Engineer: The target is the HigA family addiction module antidote protein: MKQATRKPTTVGDILLYEYLEPLELKINELAEILHVHRNTVSALVNNNRKLTMDMAYRLAKAFDTSVDFWINLQTAVDLWEVENDMRVQEELSRINTAEKFISQRNLNKKAA

The starting design is a 64-residue minibinder: PSELAERLAKAMEEIDPTLLEILLKDGTPEQGKPLFVRIMKRNQPEFTEEELEGAYDELVAAFN

The predicted pose of the binder on its target:
């Protein structure tokens, strides 16, 4: 069951709660359908591995969805993670624009 | 979209705001509608499947 959260629903959550459980489809059976190892599916379902483009295409084929559906689920999680990671935000705040860098570089050339 | 569709959209946004957008823009009707209905029925059981399917169709039309 999904609950309101600030973190977006993961690919793993959608797979588990909206596909595997309603279809009574086991992880090993999905791995067989997708032609991948069981641990690839398990890692995705358990949120231990992010969706790859290869897996997005396989899931889209298996469940007759668009590829964009799966990709955009993972993108939403990735964006949320960056925006809510204070260490990453601090690191990003130290990045100057390329324009600022170029301006300083050009001033150094004139001084030389 | 109708007042009902707008209320259901807001309810889904409280559950997961990015999921609503994904279901409306990137899902196929064959996959997006059943998912929307299942999730909304779970959280808003007073609405019928037909009402939820109609709301989904209105929201897809408004978003696309």
């Amino acid at each position: 069951m999904k609950q309101a959260t600030r973190k977006p629903t993961t690919v793993g959550d959608i797979l588990l709660y909206e596909y595997l459980e309603p279809l009574e489809l086991k992880i090993n059976e999905l791995a067989e359908i997708l032609h991948v190892h069981r641990n690839t599916v398990s890692a995705l379902v358990n949120n231990n591995r992010k969706l790859t483009m290869d897996m997005a295409y396989r899931l889209a084929k298996a469940f007759d969805t668009s590829v964009d559906f799966w990709i955009n689920l993972q993108t939403a999680v990735d964006l949320w993670e960056v925006e809510n990671d204070m260490r990453v935000q601090e690191e990003l705040s130290r990045i100057n624009t390329a324009e600022k860098f170029i301006s300083q570089r050009n001033l150094n050339k004139k001084a030389a | 979209p109708s007042e009902l569709a707008e209320r259901l959209a807001k309810a889904m946004e409280e559950i997961d705001p990015t999921l609503l957008e994904i279901l409306l823009k990137d899902g196929t009707p064959e996959q997006g509608k059943p998912l929307f209905v299942r999730i909304m029925k779970r959280n808003q059981p007073e609405f019928t499947e037909e009402e939820l399917e109609g709301a989904y169709d209105e929201l897809v039309a408004a978003f696309n």

Where do they meet?

Analyst: Every structure and binding effect here is inferred by computation, and none is measured. The binder's second helix lies against target Phe69, Asn72 and Leu73, and its third faces target Glu18, Tyr19 and Pro22. A binder loop reaches target Pro8 and Thr9. Each candidate is compared with the template, meaning the best design so far.

Engineer: What does p.Leu35Ile do in the binder's third helix?

Analyst: It outperforms the starting design in silico and becomes the template. Leucine touches target Glu18, Tyr19 and Phe69, while isoleucine, which branches closer to the backbone, keeps only Glu18. Binder Leu23 now meets target Phe69, and binder Arg38 loses its hydrogen bond to the backbone of target Glu18. These shifts do not clearly explain the gain.

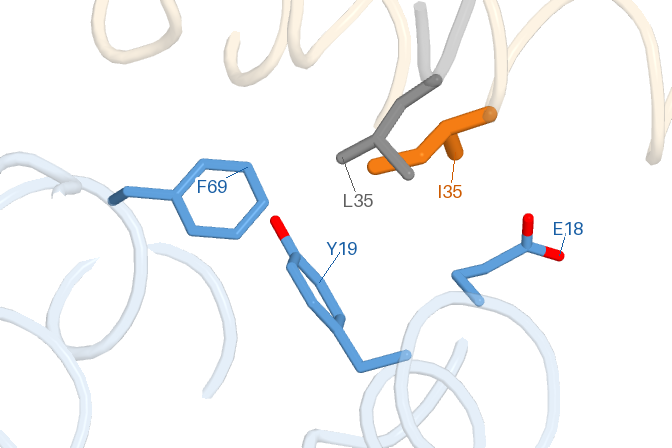
The p.Leu35Ile mutation, with the old side chain gray, the new one orange, and target Glu18, Tyr19 and Phe69 blue. Dashes in these pictures mark polar contacts in a single prediction; only those that persist from model to model count as bonds in the text.

Engineer: And p.Asn43Asp, farther along that helix?

Analyst: It underperforms in silico by a wide margin, so asparagine stays. Neither side chain has a steady target contact, but neighboring binder Arg42 loses its salt bridge to target Glu18. The added negative charge may divert that arginine or repel the glutamate.

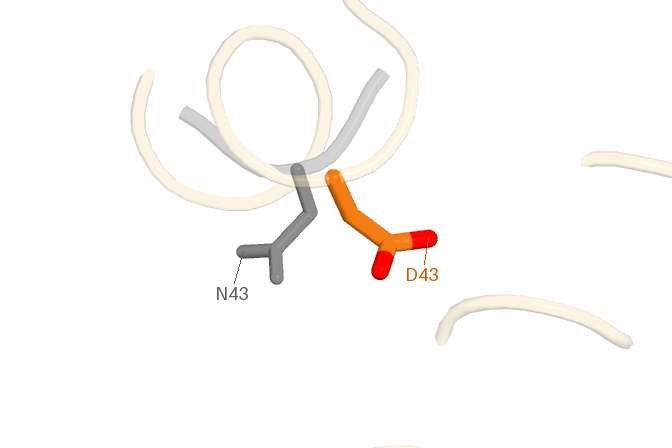
The p.Asn43Asp mutation, with no target residue close enough to draw.

Engineer: How does p.Pro17Ala fare, in the loop before the second helix?

Analyst: This candidate underperforms in silico and is dropped. Proline grazes target Arg6, and alanine has no lasting contact. With so little contact at stake, the cost may come from losing the ring that restricts the loop's backbone.

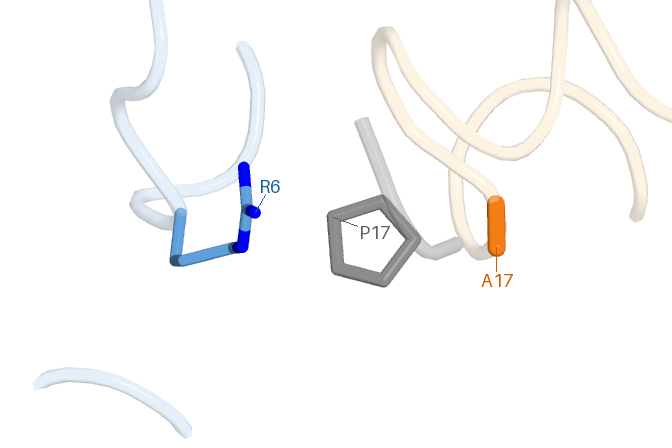
The p.Pro17Ala mutation beside target Arg6.

Engineer: What about p.Asp16Met in the same loop?

Analyst: In silico it underperforms the template, which keeps its aspartate. That residue rests against target Pro8 and hydrogen-bonds to both the backbone and side chain of target Thr9. Methionine holds none of this, and binder Thr18 also parts from target Ala76. A nonpolar chain probably cannot replace the carboxylate as a hydrogen-bond acceptor.

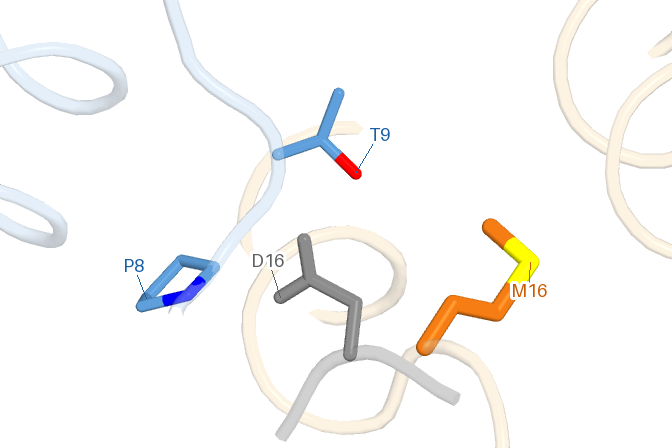
The p.Asp16Met mutation with target Pro8 and Thr9.

Engineer: What happens with p.Ile39Asn in the third helix?

Analyst: It underperforms in silico, and isoleucine remains. Both residues only brush target Glu18, so the contacts leave the result unexplained. Asparagine is more polar and less suited to a helix, which might unsettle the binder itself.

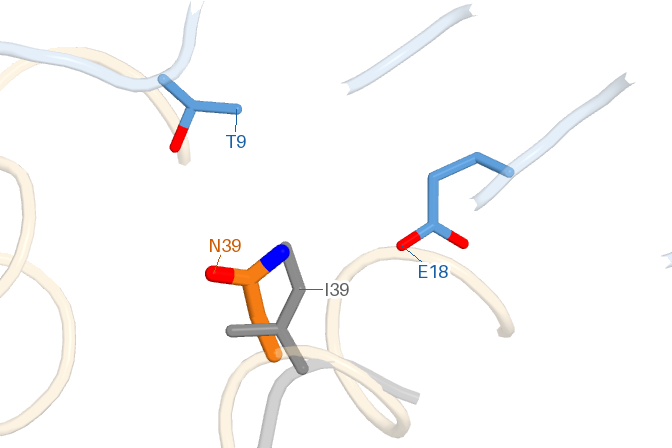
The p.Ile39Asn mutation with target Thr9 and Glu18.

Engineer: And p.Leu23Val in the second helix?

Analyst: It underperforms heavily in silico and is set aside. Leucine lies against target Phe69, whereas the valine candidate has no reliably predicted placement, so its contacts cannot be read. A shorter side chain, less favorable in a helix, may weaken either the interface or the binder's fold.

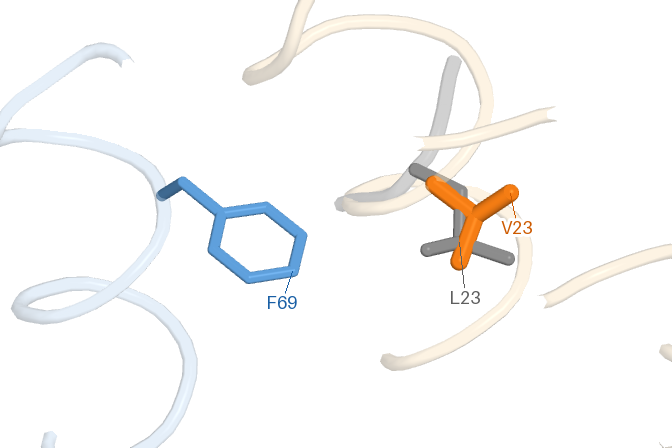
The p.Leu23Val mutation beside target Phe69.

Engineer: How does p.Asp16Glu compare, back in the loop?

Analyst: Glutamate underperforms aspartate in silico, leaving the template unchanged. It still hydrogen-bonds to target Thr9 but loses the bond to that residue's backbone and the contact with target Pro8. Binder Pro17 settles closer to target Arg6, without making up the difference. Since the charge is the same, aspartate's shorter reach appears to matter.

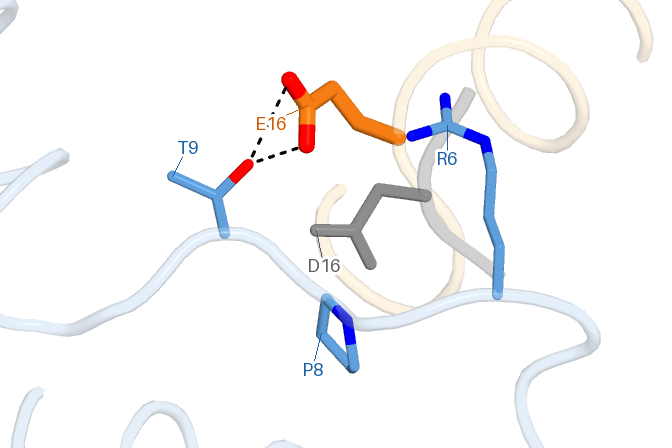
The p.Asp16Glu mutation with target Arg6, Pro8 and Thr9.

Engineer: What does p.Gly54Thr do in the fourth helix?

Analyst: It roughly matches the template in silico and is not adopted. Neither residue steadily touches the target. A salt bridge appears elsewhere, between binder Glu13 and target Lys2, with no evident benefit.

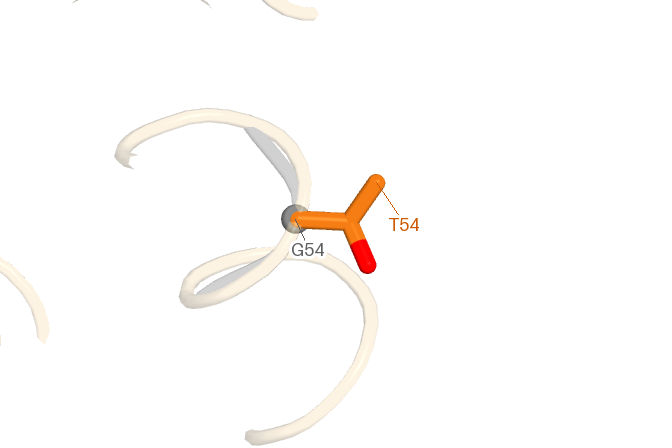
The p.Gly54Thr mutation, with no target residue near enough to show.

Engineer: What about p.Asp26Leu in the second helix?

Analyst: The candidate underperforms in silico, so aspartate stays. Binder Asp26 sits near the like charge of target Asp68, yet it contacts that residue and target Phe69, hydrogen-bonds to target Asn72, and makes a backbone hydrogen bond with target Ser66. Leucine merely leans on Asn72, although binder Arg38 regains its bond to the backbone of target Glu18. The lost interactions probably outweigh any relief from repulsion.

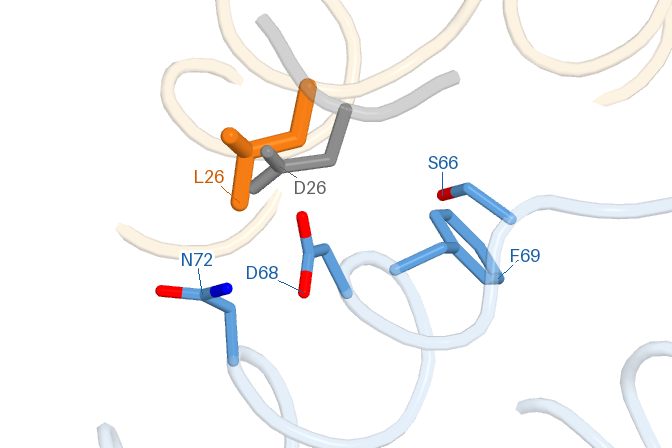
The p.Asp26Leu mutation among target Ser66, Asp68, Phe69 and Asn72.

Engineer: And p.Arg42His in the third helix?

Analyst: It underperforms sharply in silico and is discarded. Arginine forms a salt bridge with target Glu18, while histidine, shorter and mostly uncharged, finds no steady partner. Binder Arg38 also loses contact with target Pro22. The same bridge disappears with p.Asn43Asp, which suggests that it contributes much to predicted binding.

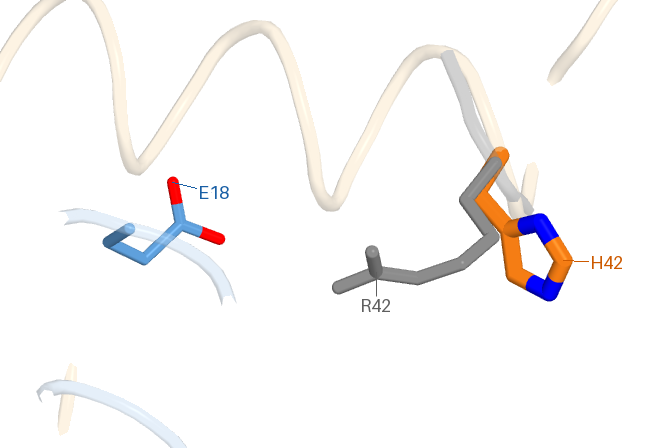
The p.Arg42His mutation beside target Glu18.

Engineer: How does p.Ile35Met fare in that helix?

Analyst: It runs about level with the template in silico, and isoleucine is retained. Methionine keeps the contact with target Glu18 and extends to target Tyr19 and Phe69, and binder Gln31 also reaches Phe69. The original leucine has the same partners as methionine yet trails isoleucine, so broader contact does not explain the order here.

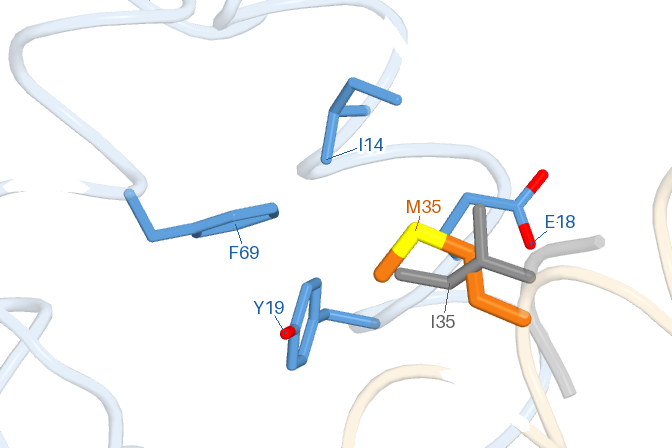
The p.Ile35Met mutation with target Ile14, Glu18, Tyr19 and Phe69.

Engineer: What happens with p.Gly27Leu, in the loop after the second helix?

Analyst: It outperforms the template in silico by a wide margin and takes its place. Glycine, lacking a side chain, only skims target Phe69. Leucine fits against both that ring and target Thr65, plausibly burying exposed nonpolar surface.

Elsewhere, binder Leu19 meets target Thr9, and binder Arg38 bonds to the backbone of target Glu18. Binder Thr18, Leu23 and Gln31 lose their respective contacts with target Ala76, Phe69 and Thr65, so the new leucine seems partly to take over from its neighbors.

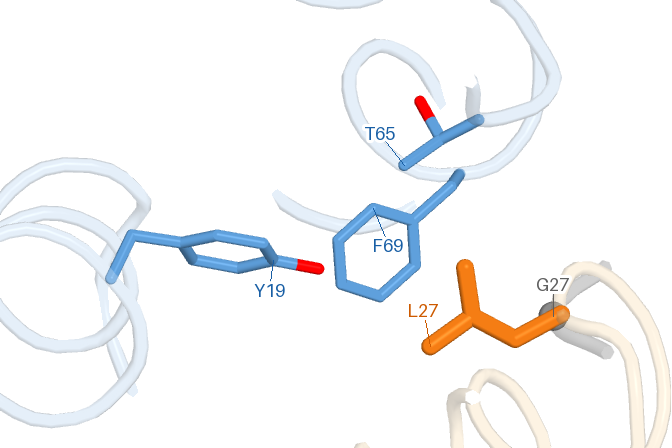
The p.Gly27Leu mutation with target Tyr19, Thr65 and Phe69.

Engineer: And p.Asp57Asn in the fourth helix?

Analyst: Performance is essentially unchanged in silico, and the template stands. Neither residue has a persistent target contact, so this charge seems to matter little.

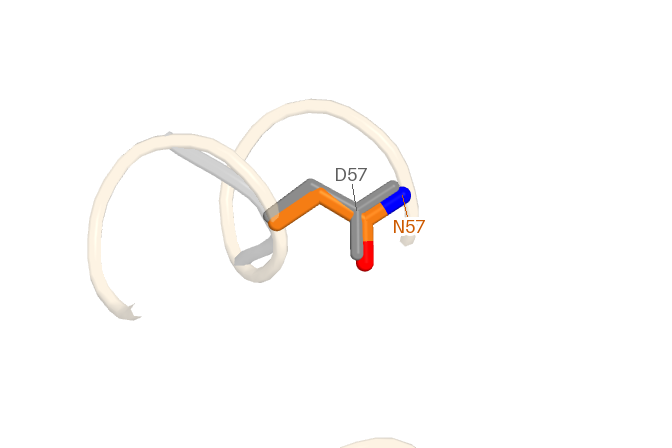
The p.Asp57Asn mutation, with no target residue within drawing range.

Engineer: What does p.Gln31Arg do in the third helix?

Analyst: It underperforms in silico and is not kept. In this template, glutamine hydrogen-bonds to the backbone of target Asp64, and arginine trades that for a salt bridge with the side chain. Binder Thr18 and Arg38 gain contacts with target Ala76 and Glu18, respectively, while binder Leu19 leaves target Thr9. Pairing charges means stripping water from both, so the bridge may be worth less than the bond it replaces.

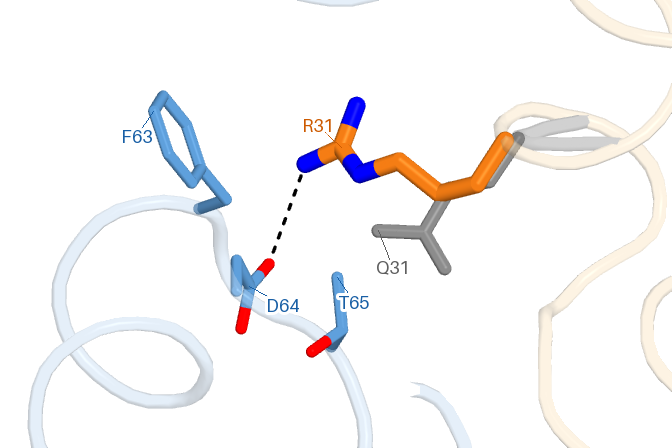
The p.Gln31Arg mutation with target Phe63, Asp64 and Thr65.

Engineer: How about p.Ile15Phe in the first helix?

Analyst: This candidate outperforms the template in silico and is carried forward. Isoleucine has no steady target contact, while the larger phenylalanine lightly touches target Arg6 and Thr9. Binder Thr18 regains target Ala76, and binder Leu19 loses target Thr9. The ring may fill space at the interface's edge, though such faint contacts are only a partial explanation.

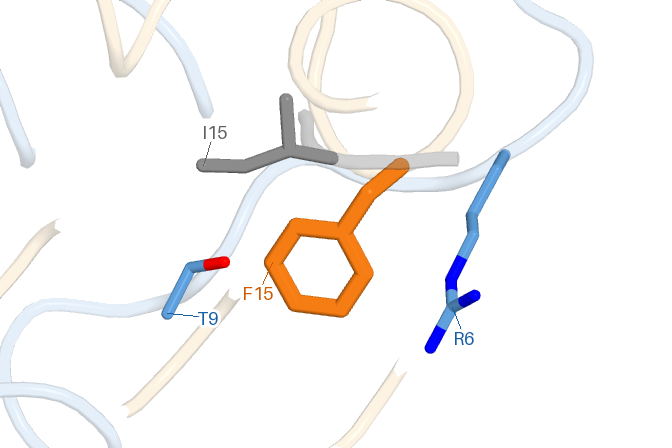
The p.Ile15Phe mutation beside target Arg6 and Thr9.

Engineer: And p.Asp26Ile in the second helix?

Analyst: Isoleucine underperforms in silico, so aspartate again remains. The contacts with target Asp68 and Phe69 survive and the like-charge pairing is gone, but so are the hydrogen bonds to target Ser66 and Asn72. Leucine loses those too, which points to polar bonding as this position's likely role.

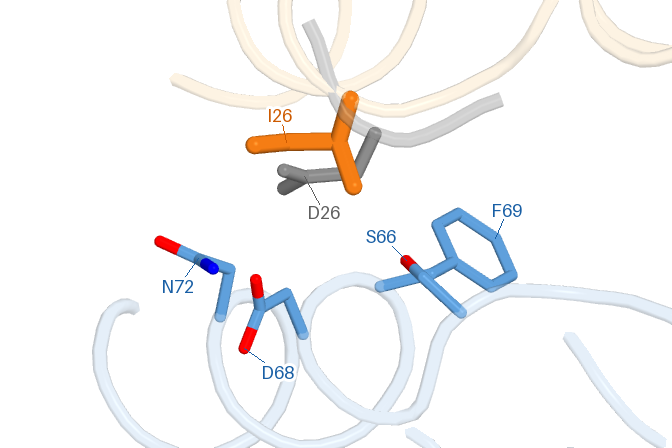
The p.Asp26Ile mutation among target Ser66, Asp68, Phe69 and Asn72.

Engineer: What about p.Arg38Glu in the third helix?

Analyst: It underperforms the template in silico and is left out. Arginine forms a salt bridge with target Glu18 and lies against target Pro22. With glutamate, the binder docks differently, and the new residue hydrogen-bonds to target Tyr19 and touches target Thr65 and Phe69. Repulsion from Glu18 may drive that move.

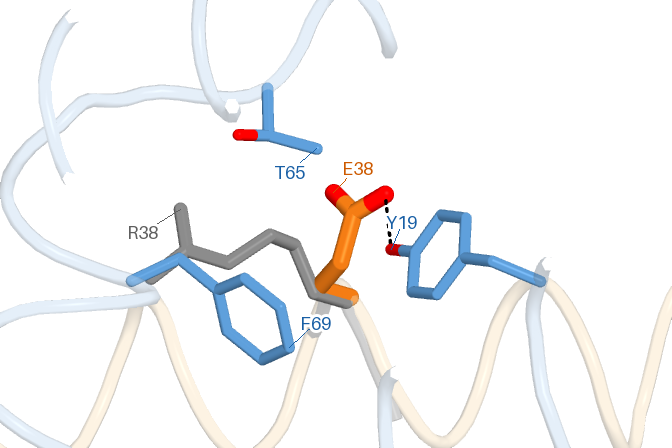
The p.Arg38Glu mutation with target Tyr19, Thr65 and Phe69, the old binder overlaid on the new pose.

Engineer: Which design is best overall?

Analyst: The one combining p.Leu35Ile, p.Gly27Leu and p.Ile15Phe. It far outperforms the starting design in silico, and its interface is confidently predicted. Its sequence is: PSELAERLAKAMEEFDPTLLEILLKDLTPEQGKPIFVRIMKRNQPEFTEEELEGAYDELVAAFN

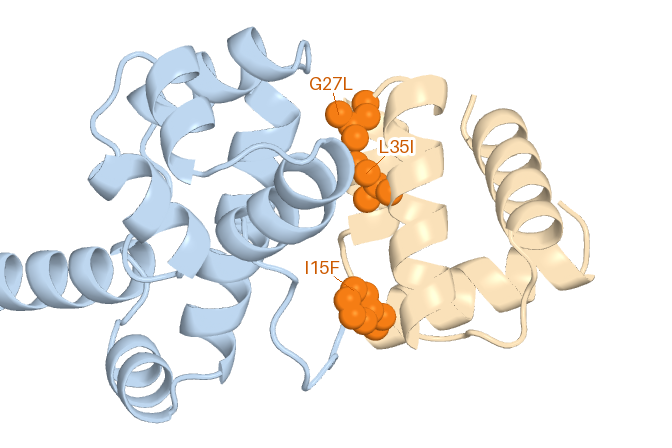
The whole final complex, with the target pale blue, the binder pale orange, and side chains that differ from the start as orange spheres.

Engineer: What does this target want from a binder?

Analyst: The predictions favor nonpolar cover over target Phe69, with polar anchors around it. Binder Leu27 covers target Thr65 and Phe69, while binder Ile22, which no candidate varies, contacts target Phe69, Asn72 and Leu73. Isoleucine or methionine suits binder position 35, and phenylalanine is preferred to isoleucine at 15.

For the anchors, they favor arginines at binder positions 38 and 42 facing target Glu18, a short aspartate at 16 for target Thr9, another at 26 for target Ser66 and Asn72, and glutamine over arginine at 31 beside target Asp64. They also favor keeping binder Pro17, Leu23 and Ile39, possibly for structural support, while the changes at 54 and 57 make little difference.

They argue against acidic residues at binder positions 38 and 43, against histidine at 42, and against exchanging either anchoring aspartate for a hydrophobic side chain, even where that removes an apparent charge clash.